An arginine juts from a helix at the center of this site, where the starting antibody Fv meets it with both VH and VL. The target is an addiction module toxin of the RelE/StbE family, from Alphaproteobacteria.

Target: MRIRATSSAERDLVGIRRYISVDNPRAAQRVVGRIRSSAMRLVDQPEIGRPGERDGTREWVVSGLPYIIVYRVDWTRAEIVLLNVFHGAQDR

Starting design: VH: EVQLQQSGPELVKPGASVKISCKASGYNFTNGPLNWVKQSPEKSLEWIGEMYPFEGQTTYNQNFKAKATLTVDQSSSTAYMQLKSLTSEDSAVYYCARYSRIRGHPHLTLIDVWGTGTTVTVSS VL: DIQMTQSPASLSASVGATVTITCRTSENIRNNLAWYQQRQGKSPQLLVYAASNLADGVPSRFSGSGSGTQYSLKINSLQSEDVARYYCQHNFYVVLTFGGGTQLEIK

Predicted starting complex, target first:
Amino acid sequence: MRIRATSSAERDLVGIRRYISVDNPRAAQRVVGRIRSSAMRLVDQPEIGRPGERDGTREWVVSGLPYIIVYRVDWTRAEIVLLNVFHGAQDR
Amino acid sequence: EVQLQQSGPELVKPGASVKISCKASGYNFTNGPLNWVKQSPEKSLEWIGEMYPFEGQTTYNQNFKAKATLTVDQSSSTAYMQLKSLTSEDSAVYYCARYSRIRGHPHLTLIDVWGTGTTVTVSS
Amino acid sequence: DIQMTQSPASLSASVGATVTITCRTSENIRNNLAWYQQRQGKSPQLLVYAASNLADGVPSRFSGSGSGTQYSLKINSLQSEDVARYYCQHNFYVVLTFGGGTQLEIK
Repeated sequence: MRIRATSSAERDLVGIRRYISVDNPRAAQRVVGRIRSSAMRLVDQPEIGRPGERDGTREWVVSGLPYIIVYRVDWTRAEIVLLNVFHGAQDR
Repeated sequence: EVQLQQSGPELVKPGASVKISCKASGYNFTNGPLNWVKQSPEKSLEWIGEMYPFEGQTTYNQNFKAKATLTVDQSSSTAYMQLKSLTSEDSAVYYCARYSRIRGHPHLTLIDVWGTGTTVTVSS
Repeated sequence: DIQMTQSPASLSASVGATVTITCRTSENIRNNLAWYQQRQGKSPQLLVYAASNLADGVPSRFSGSGSGTQYSLKINSLQSEDVARYYCQHNFYVVLTFGGGTQLEIK
């Protein structure tokens, strides 16, 4: 399986980096890196996330961080499609 | 108070290069990215790119990738933009600008402080 | 890239009038929209952020509204010092874009 990020997921990651960097530029780089590393687990265990709010989506909580990866599994293309990355306190 | 002081106006010939400076004060220069924006004589605004001063990473608008180079000097809290191969279409006012966080919206940022502006005039 | 269509391009109104400037976006930007005022010879200044929030020090006669793909800046009780160029700008994606601007004059 391979990972593909949608434009919304890329936007969310860029926004997370911009936001954290205003207070802590070193932490911003680490947090985005940890989110990406956590997403790579979905390649090996595509269904490890819980069912998402929308039909056909799943949610994976990034361990030790307040971030939630929203994704879907495309079995036909053998892809993990990242849809969004939300902060747990963020309205969705 | 947060200030972004830019270098003075430039009058240059076609084909030359120019380097514009943006000196930051009133905040920690490595906190958040610094942006560059072009304002044409027709007053249109275009985002050129951003620079993260802490690690030196840049992101460019594709339209400016061959034109602009963004750099920083952390020790002097100064950002630079070099424009190369100048033409009359590059005549503009150039701004640096920073992001800040939005009060009451802990996950949103915006451009809140703009530099003083640098006028570049390219003439034959 | 998100296209920003700002209208009108120029606007003339009397002191005391109410004026409205609009900004339409090619995609839903979920209220990630700012308004800037640029007086002649000056740098842009933030007026409104997150579509409807006034920046510190901005007079209450300014207001922002809208959602989705359509947003507005409203100036009530227009004052002579409001002569400026106004821009909308999104901060929703990596590449930031600005509206074409609106030149406001007093007649």

Every structure and outcome here is a model's prediction, not a laboratory measurement. Binder residues carry VH or VL, while unlabelled residues are the target's, and numbering is sequential along each chain. Each candidate is made from, and compared with, the best design so far, called the parent.

Problem: What does VH P33Y/Y52L/R101Y do to the starting design?

Solution: Computed binding goes down sharply, and no reliable pose emerges. In the parent, VH R101 forms a salt bridge with D23 and lies against Y19 and V22, while VH Y52 rests on R17 and S21. Losing that charge or that ring could matter, as could added bulk at VH 33.

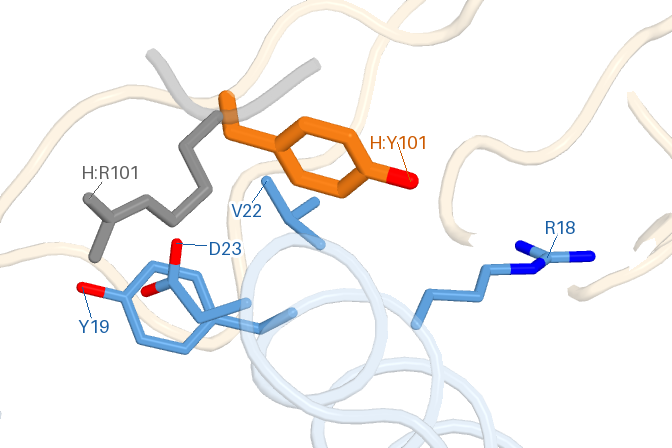
VH R101Y beside target R18, Y19, V22 and D23, with the old side chain gray, the new one orange and target residues blue. These views use one predicted model apiece and draw its polar contacts as dashes; some don't hold up in repeat predictions, and the text doesn't count them.

Problem: How does VH E50D/Y99R/R101P fare?

Solution: It is a large predicted loss, with no dependable placement. VH E50 and VH Y99 both hold the central arginine, R18, in the parent. The candidate shortens one, gives the other a potentially repulsive charge, and also removes the arginine paired with D23.

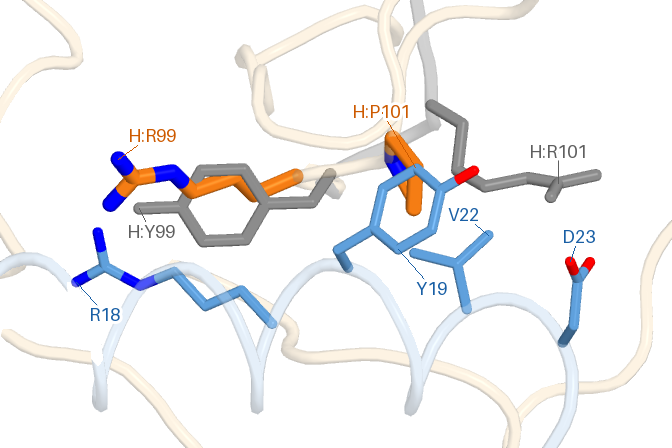
VH R101P and Y99R, overlaid on the parent's pose, near target R18, Y19, V22 and D23.

Problem: What follows from VH E50F/F54R/R101K?

Solution: Predicted binding is much weaker, and the pose is uncertain. Lysine keeps the charge at VH 101, but phenylalanine cannot replace the VH E50 salt bridge to R18, and VH R54 would bring positive charge toward R26. Any of these may contribute.

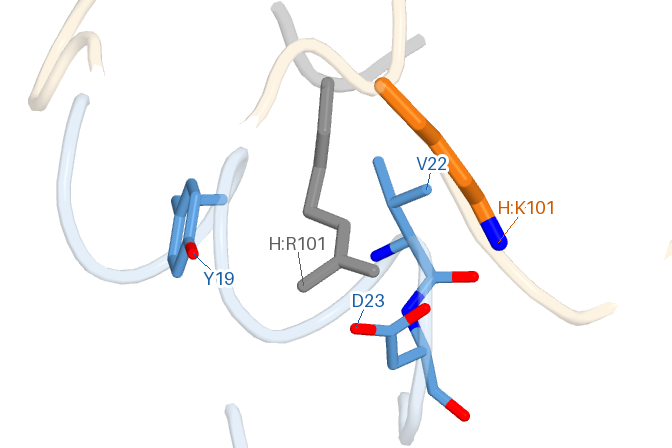
VH R101K, overlaid on the parent's pose, near target Y19, V22 and D23.

Problem: What happens with VH F54I/R101H and VL F92Y?

Solution: The candidate comes out ahead in the prediction and becomes the parent. VH I54 still packs against P25 and R26, and VL Y92 against R11. VH H101 keeps its place on Y19, V22 and D23, with a hydrogen bond to D23 instead of a salt bridge. Such similar contacts do not reveal which mutation helps.

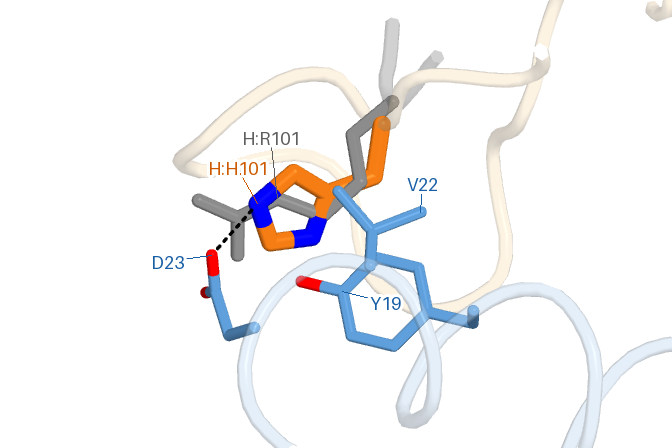
VH R101H beside target Y19, V22 and D23.

Problem: Where does VH E50D/I54F/Q57N leave the design?

Solution: Computed binding goes down. The restored VH F54 covers the same residues as isoleucine. However, VH D50 loses the salt bridge to R18, and VH N57 the hydrogen bond to R17. Each is one carbon shorter than before, which suggests that reach matters with these arginines.

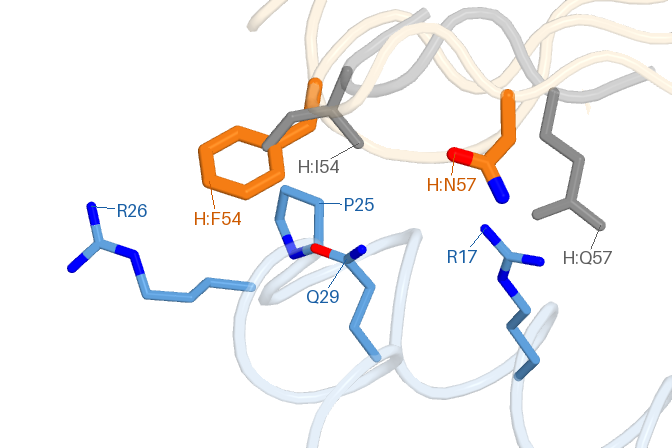
VH I54F and Q57N near target R17, P25, R26 and Q29.

Problem: What is the effect of VH H105S alone?

Solution: It is a predicted gain, and it is carried forward. Both side chains in this CDR-H3 position only graze Y19, and VH Y99 actually loses its hydrogen bond to R18. The contacts do not explain the result, though a small residue may suit the loop's shape.

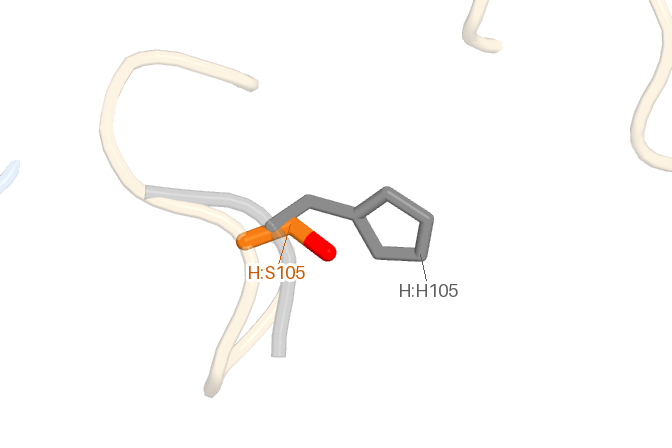
VH H105S, with no target residue close enough to be drawn.

Problem: How about VH E50D/H101L with VL Y92D?

Solution: The set is expected to hurt badly, leaving no trustworthy pose. Leucine cannot reproduce the hydrogen bonds from VH H101 to D23 and the Y19 backbone. The acid facing R18 is shortened again, and VL 92 gives up the ring that lay against R11.

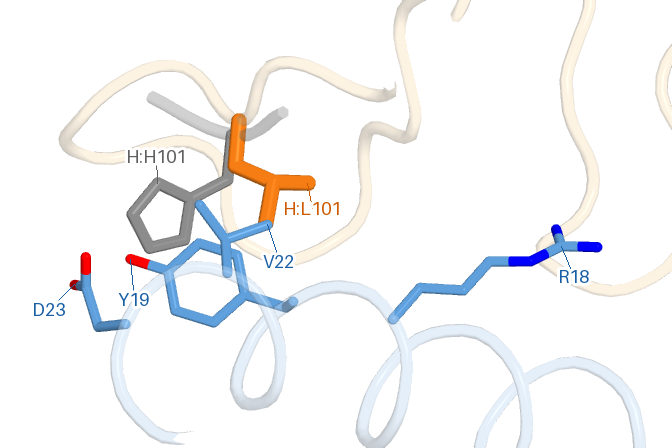
VH H101L, overlaid on the parent's pose, near target R18, Y19, V22 and D23.

Problem: What comes of VH Y99F/S100A with VL Y93W?

Solution: Predicted binding is weaker. VH F99 still rests on R18, and VH 100 stays marginal to V22. VL W93 spreads from R11 onto S7 and S8, but its backbone no longer hydrogen bonds to R18. The parent's salt bridge from VH R103 to D23 also disappears. The wider packing apparently fails to repay these losses.

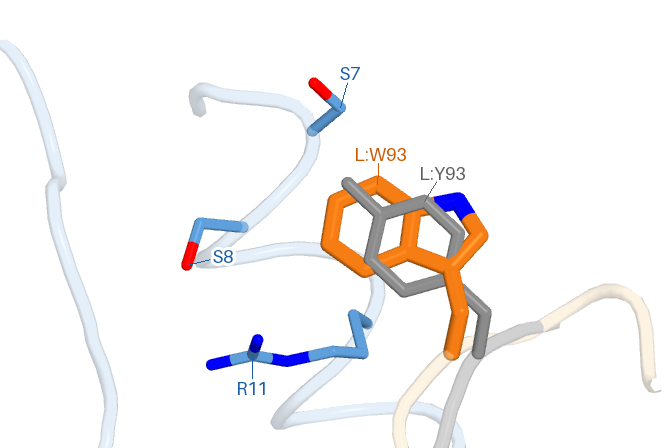
VL Y93W beside target S7, S8 and R11.

Problem: How does VH T30Y/I102T/R103S compare?

Solution: It comes out behind in the prediction. VH Y30 gains packing on P25, and R18 picks up contacts from VH Y99 and VH T109. But VH T102 and VH S103 make no lasting contact, so the salt bridge to D23 goes, and VH H101 releases the Y19 backbone. A looser CDR-H3 grip is a plausible cause.

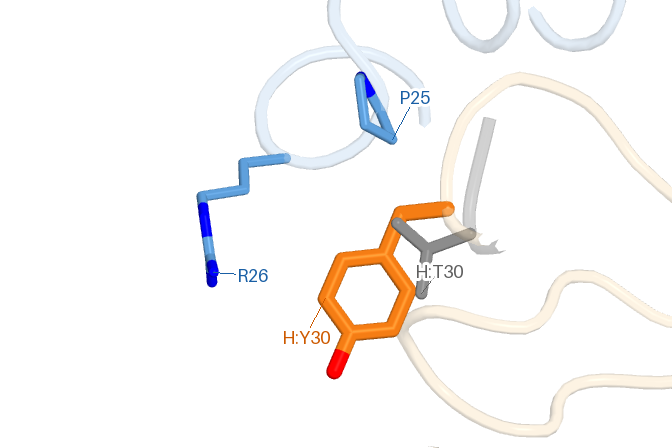
VH T30Y beside target P25 and R26.

Problem: What does VH G32A/Y52T/E55D bring?

Solution: A large predicted loss, without a settled pose. In the parent, VH G32 forms a backbone hydrogen bond with S21, where even a methyl group might intrude. Threonine offers R17 and S21 less surface than VH Y52, and aspartate may not reach R17 as VH E55 does.

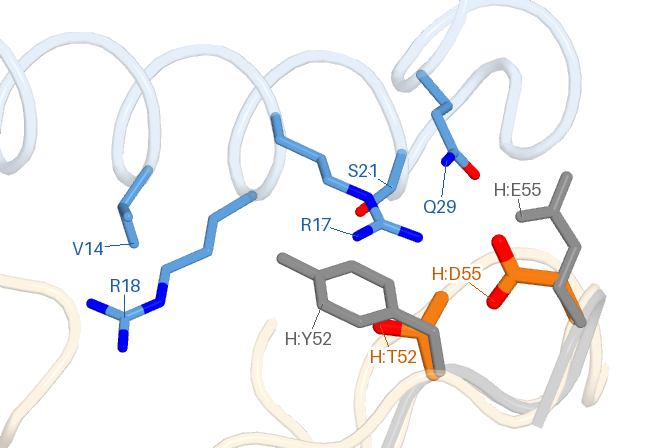
VH Y52T and E55D, overlaid on the parent's pose, near target V14, R17, R18, S21 and Q29.

Problem: What results from VH H101T/S105E/L108K?

Solution: Computed binding goes down steeply. VH T101 still touches Y19 and V22 but loses D23 and the hydrogen bond to Y19, while both new charges barely meet the target. VH R103 also lets go of D23, and VH N31 of the V22 backbone. New contacts with R18 and Y67 seem unable to compensate.

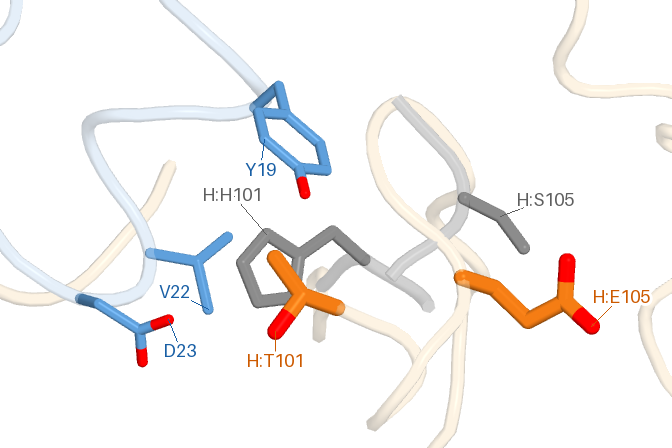
VH H101T and S105E near target Y19, V22 and D23.

Problem: What does VH P33N/I54E/S105G change?

Solution: The candidate falls far behind in the prediction. VH E54 adds a salt bridge to R26, yet VH H101 and VH R103 both lose D23. VH N33 only brushes R18, and VH G105 drifts out of contact. Replacing a proline and adding a glycine may loosen the loops.

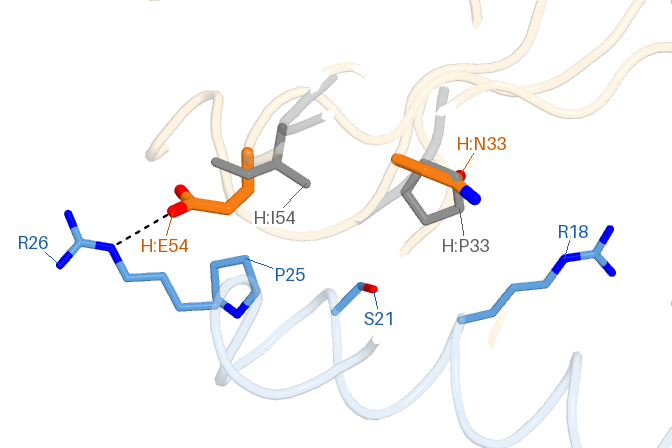
VH I54E and P33N near target R18, S21, P25 and R26.

Problem: How do VH Y52R/S105R and VL Y93F perform together?

Solution: Predicted binding is far weaker, with no convincing pose. VH R52 would replace a packing ring with positive charge beside R17, and VH R105 adds bulk and charge to CDR-H3. The mutation at VL 93 looks milder, but its share cannot be separated.

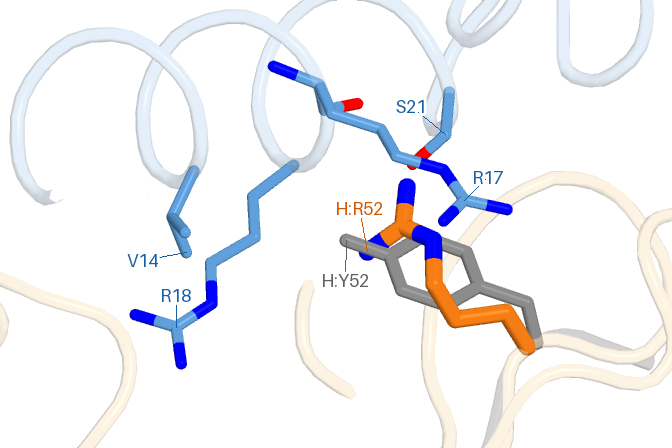
VH Y52R, overlaid on the parent's pose, near target V14, R17, R18 and S21.

Problem: What does VH Y99R do by itself?

Solution: It is expected to hurt greatly, and the model cannot place the antibody with confidence. The tyrosine packs against R18, so an arginine here probably trades a favorable ring contact for repulsion. This mutation could by itself account for the earlier loss with VH E50D/Y99R/R101P.

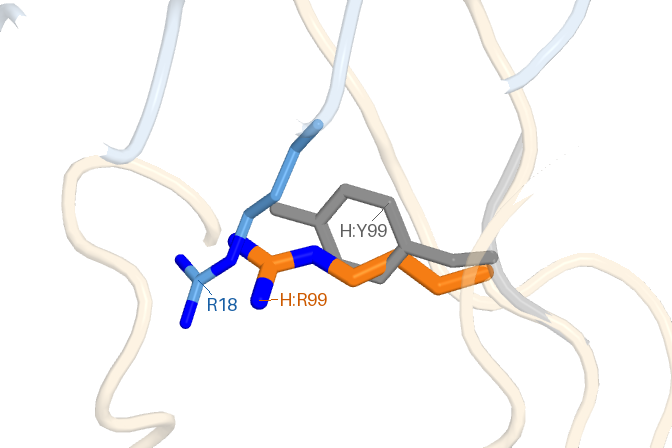
VH Y99R, overlaid on the parent's pose, beside target R18.

Problem: What is the outcome of VH H101R/H107Y with VL Y93N?

Solution: Computed binding goes up, making this the new parent. VH R101 takes over the D23 salt bridge from VH R103 and hydrogen bonds to the backbones of Y19 and I20. VH Y107 stays against H87 and Q90, though without histidine's hydrogen bonds or its contact with I16. VL N93 preserves the contacts with R11 and R18. Hydrogen bonds also form from VH Y99 to R18 and from the VH S105 backbone to Y19. The gain belongs to the set as a whole.

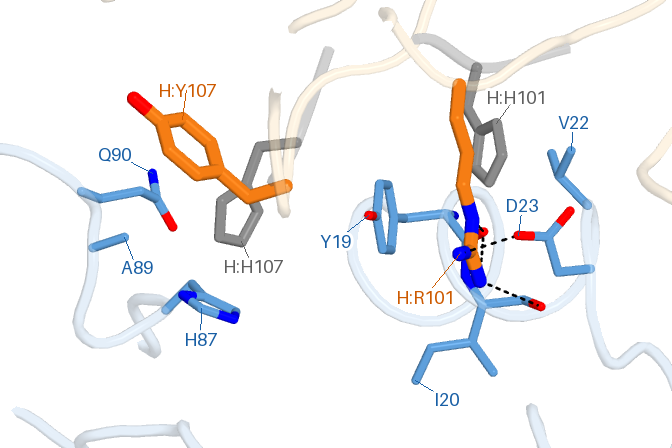
VH H101R and H107Y near target Y19, I20, V22, D23, H87, A89 and Q90.

Problem: How does VH S105F alone turn out?

Solution: It is a predicted loss. The backbone hydrogen bond from VH 105 to Y19 vanishes and the ring scarcely touches the target, although VH E55 gains contact with Q29. Together with the histidine result, this suggests that a ring suits this loop position less well than serine.

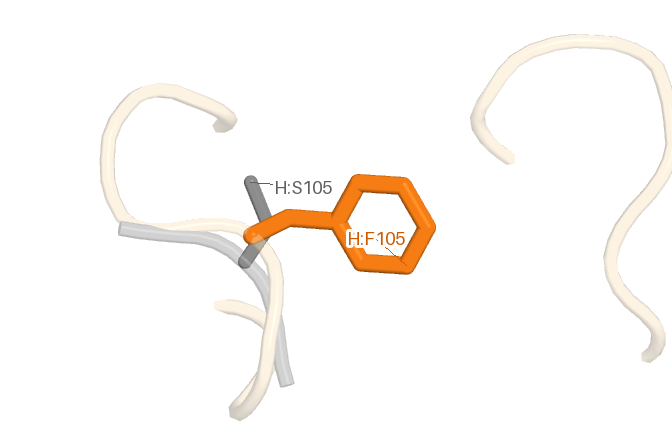
VH S105F, with no target residue close enough to be drawn.

The best design carries VH F54I/H105S/H107Y and VL F92Y/Y93N, with VH 101 back to arginine. Its predicted binding is much stronger than the starting design's, and its interface is modelled with moderate confidence.

Final design: VH: EVQLQQSGPELVKPGASVKISCKASGYNFTNGPLNWVKQSPEKSLEWIGEMYPIEGQTTYNQNFKAKATLTVDQSSSTAYMQLKSLTSEDSAVYYCARYSRIRGSPYLTLIDVWGTGTTVTVSS VL: DIQMTQSPASLSASVGATVTITCRTSENIRNNLAWYQQRQGKSPQLLVYAASNLADGVPSRFSGSGSGTQYSLKINSLQSEDVARYYCQHNYNVVLTFGGGTQLEIK

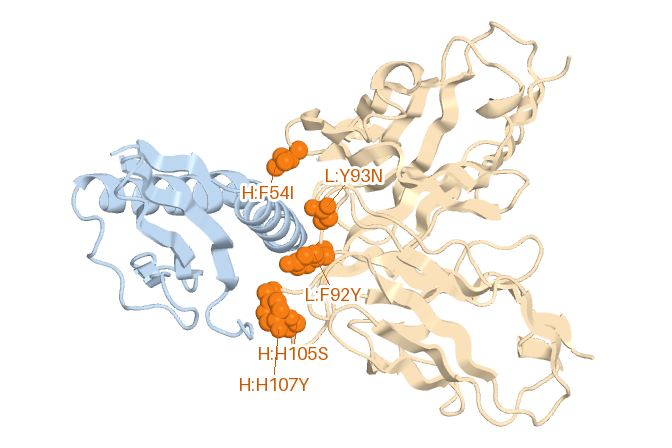
The final complex, with the target pale blue, the binder pale orange and side chains that differ from the start as orange spheres.

The predictions favor a binder that surrounds the target's arginines with long acids and rings. R18 takes VH E50, VH Y99 and the backbones of VL 93 and 94. R17 takes VH Y52, VH E55 and VH Q57, while R11 meets VL E27 and VL Y92. Across Y19, V22 and D23, they favor a side chain at VH 101 that both packs and hydrogen bonds, such as arginine or histidine. Serine suits VH 105, and the best design keeps VH G32 against S21, a hydrophobic VH 54 on P25 and R26, and a ring at VH 107 against H87 and Q90.

The predictions most clearly disfavor arginine at VH 99 and rings at VH 105, since these are tested singly. Combined mutations also argue, less directly, against shortening the partners of R17 and R18, replacing VH Y52, or leaving D23 without a partner.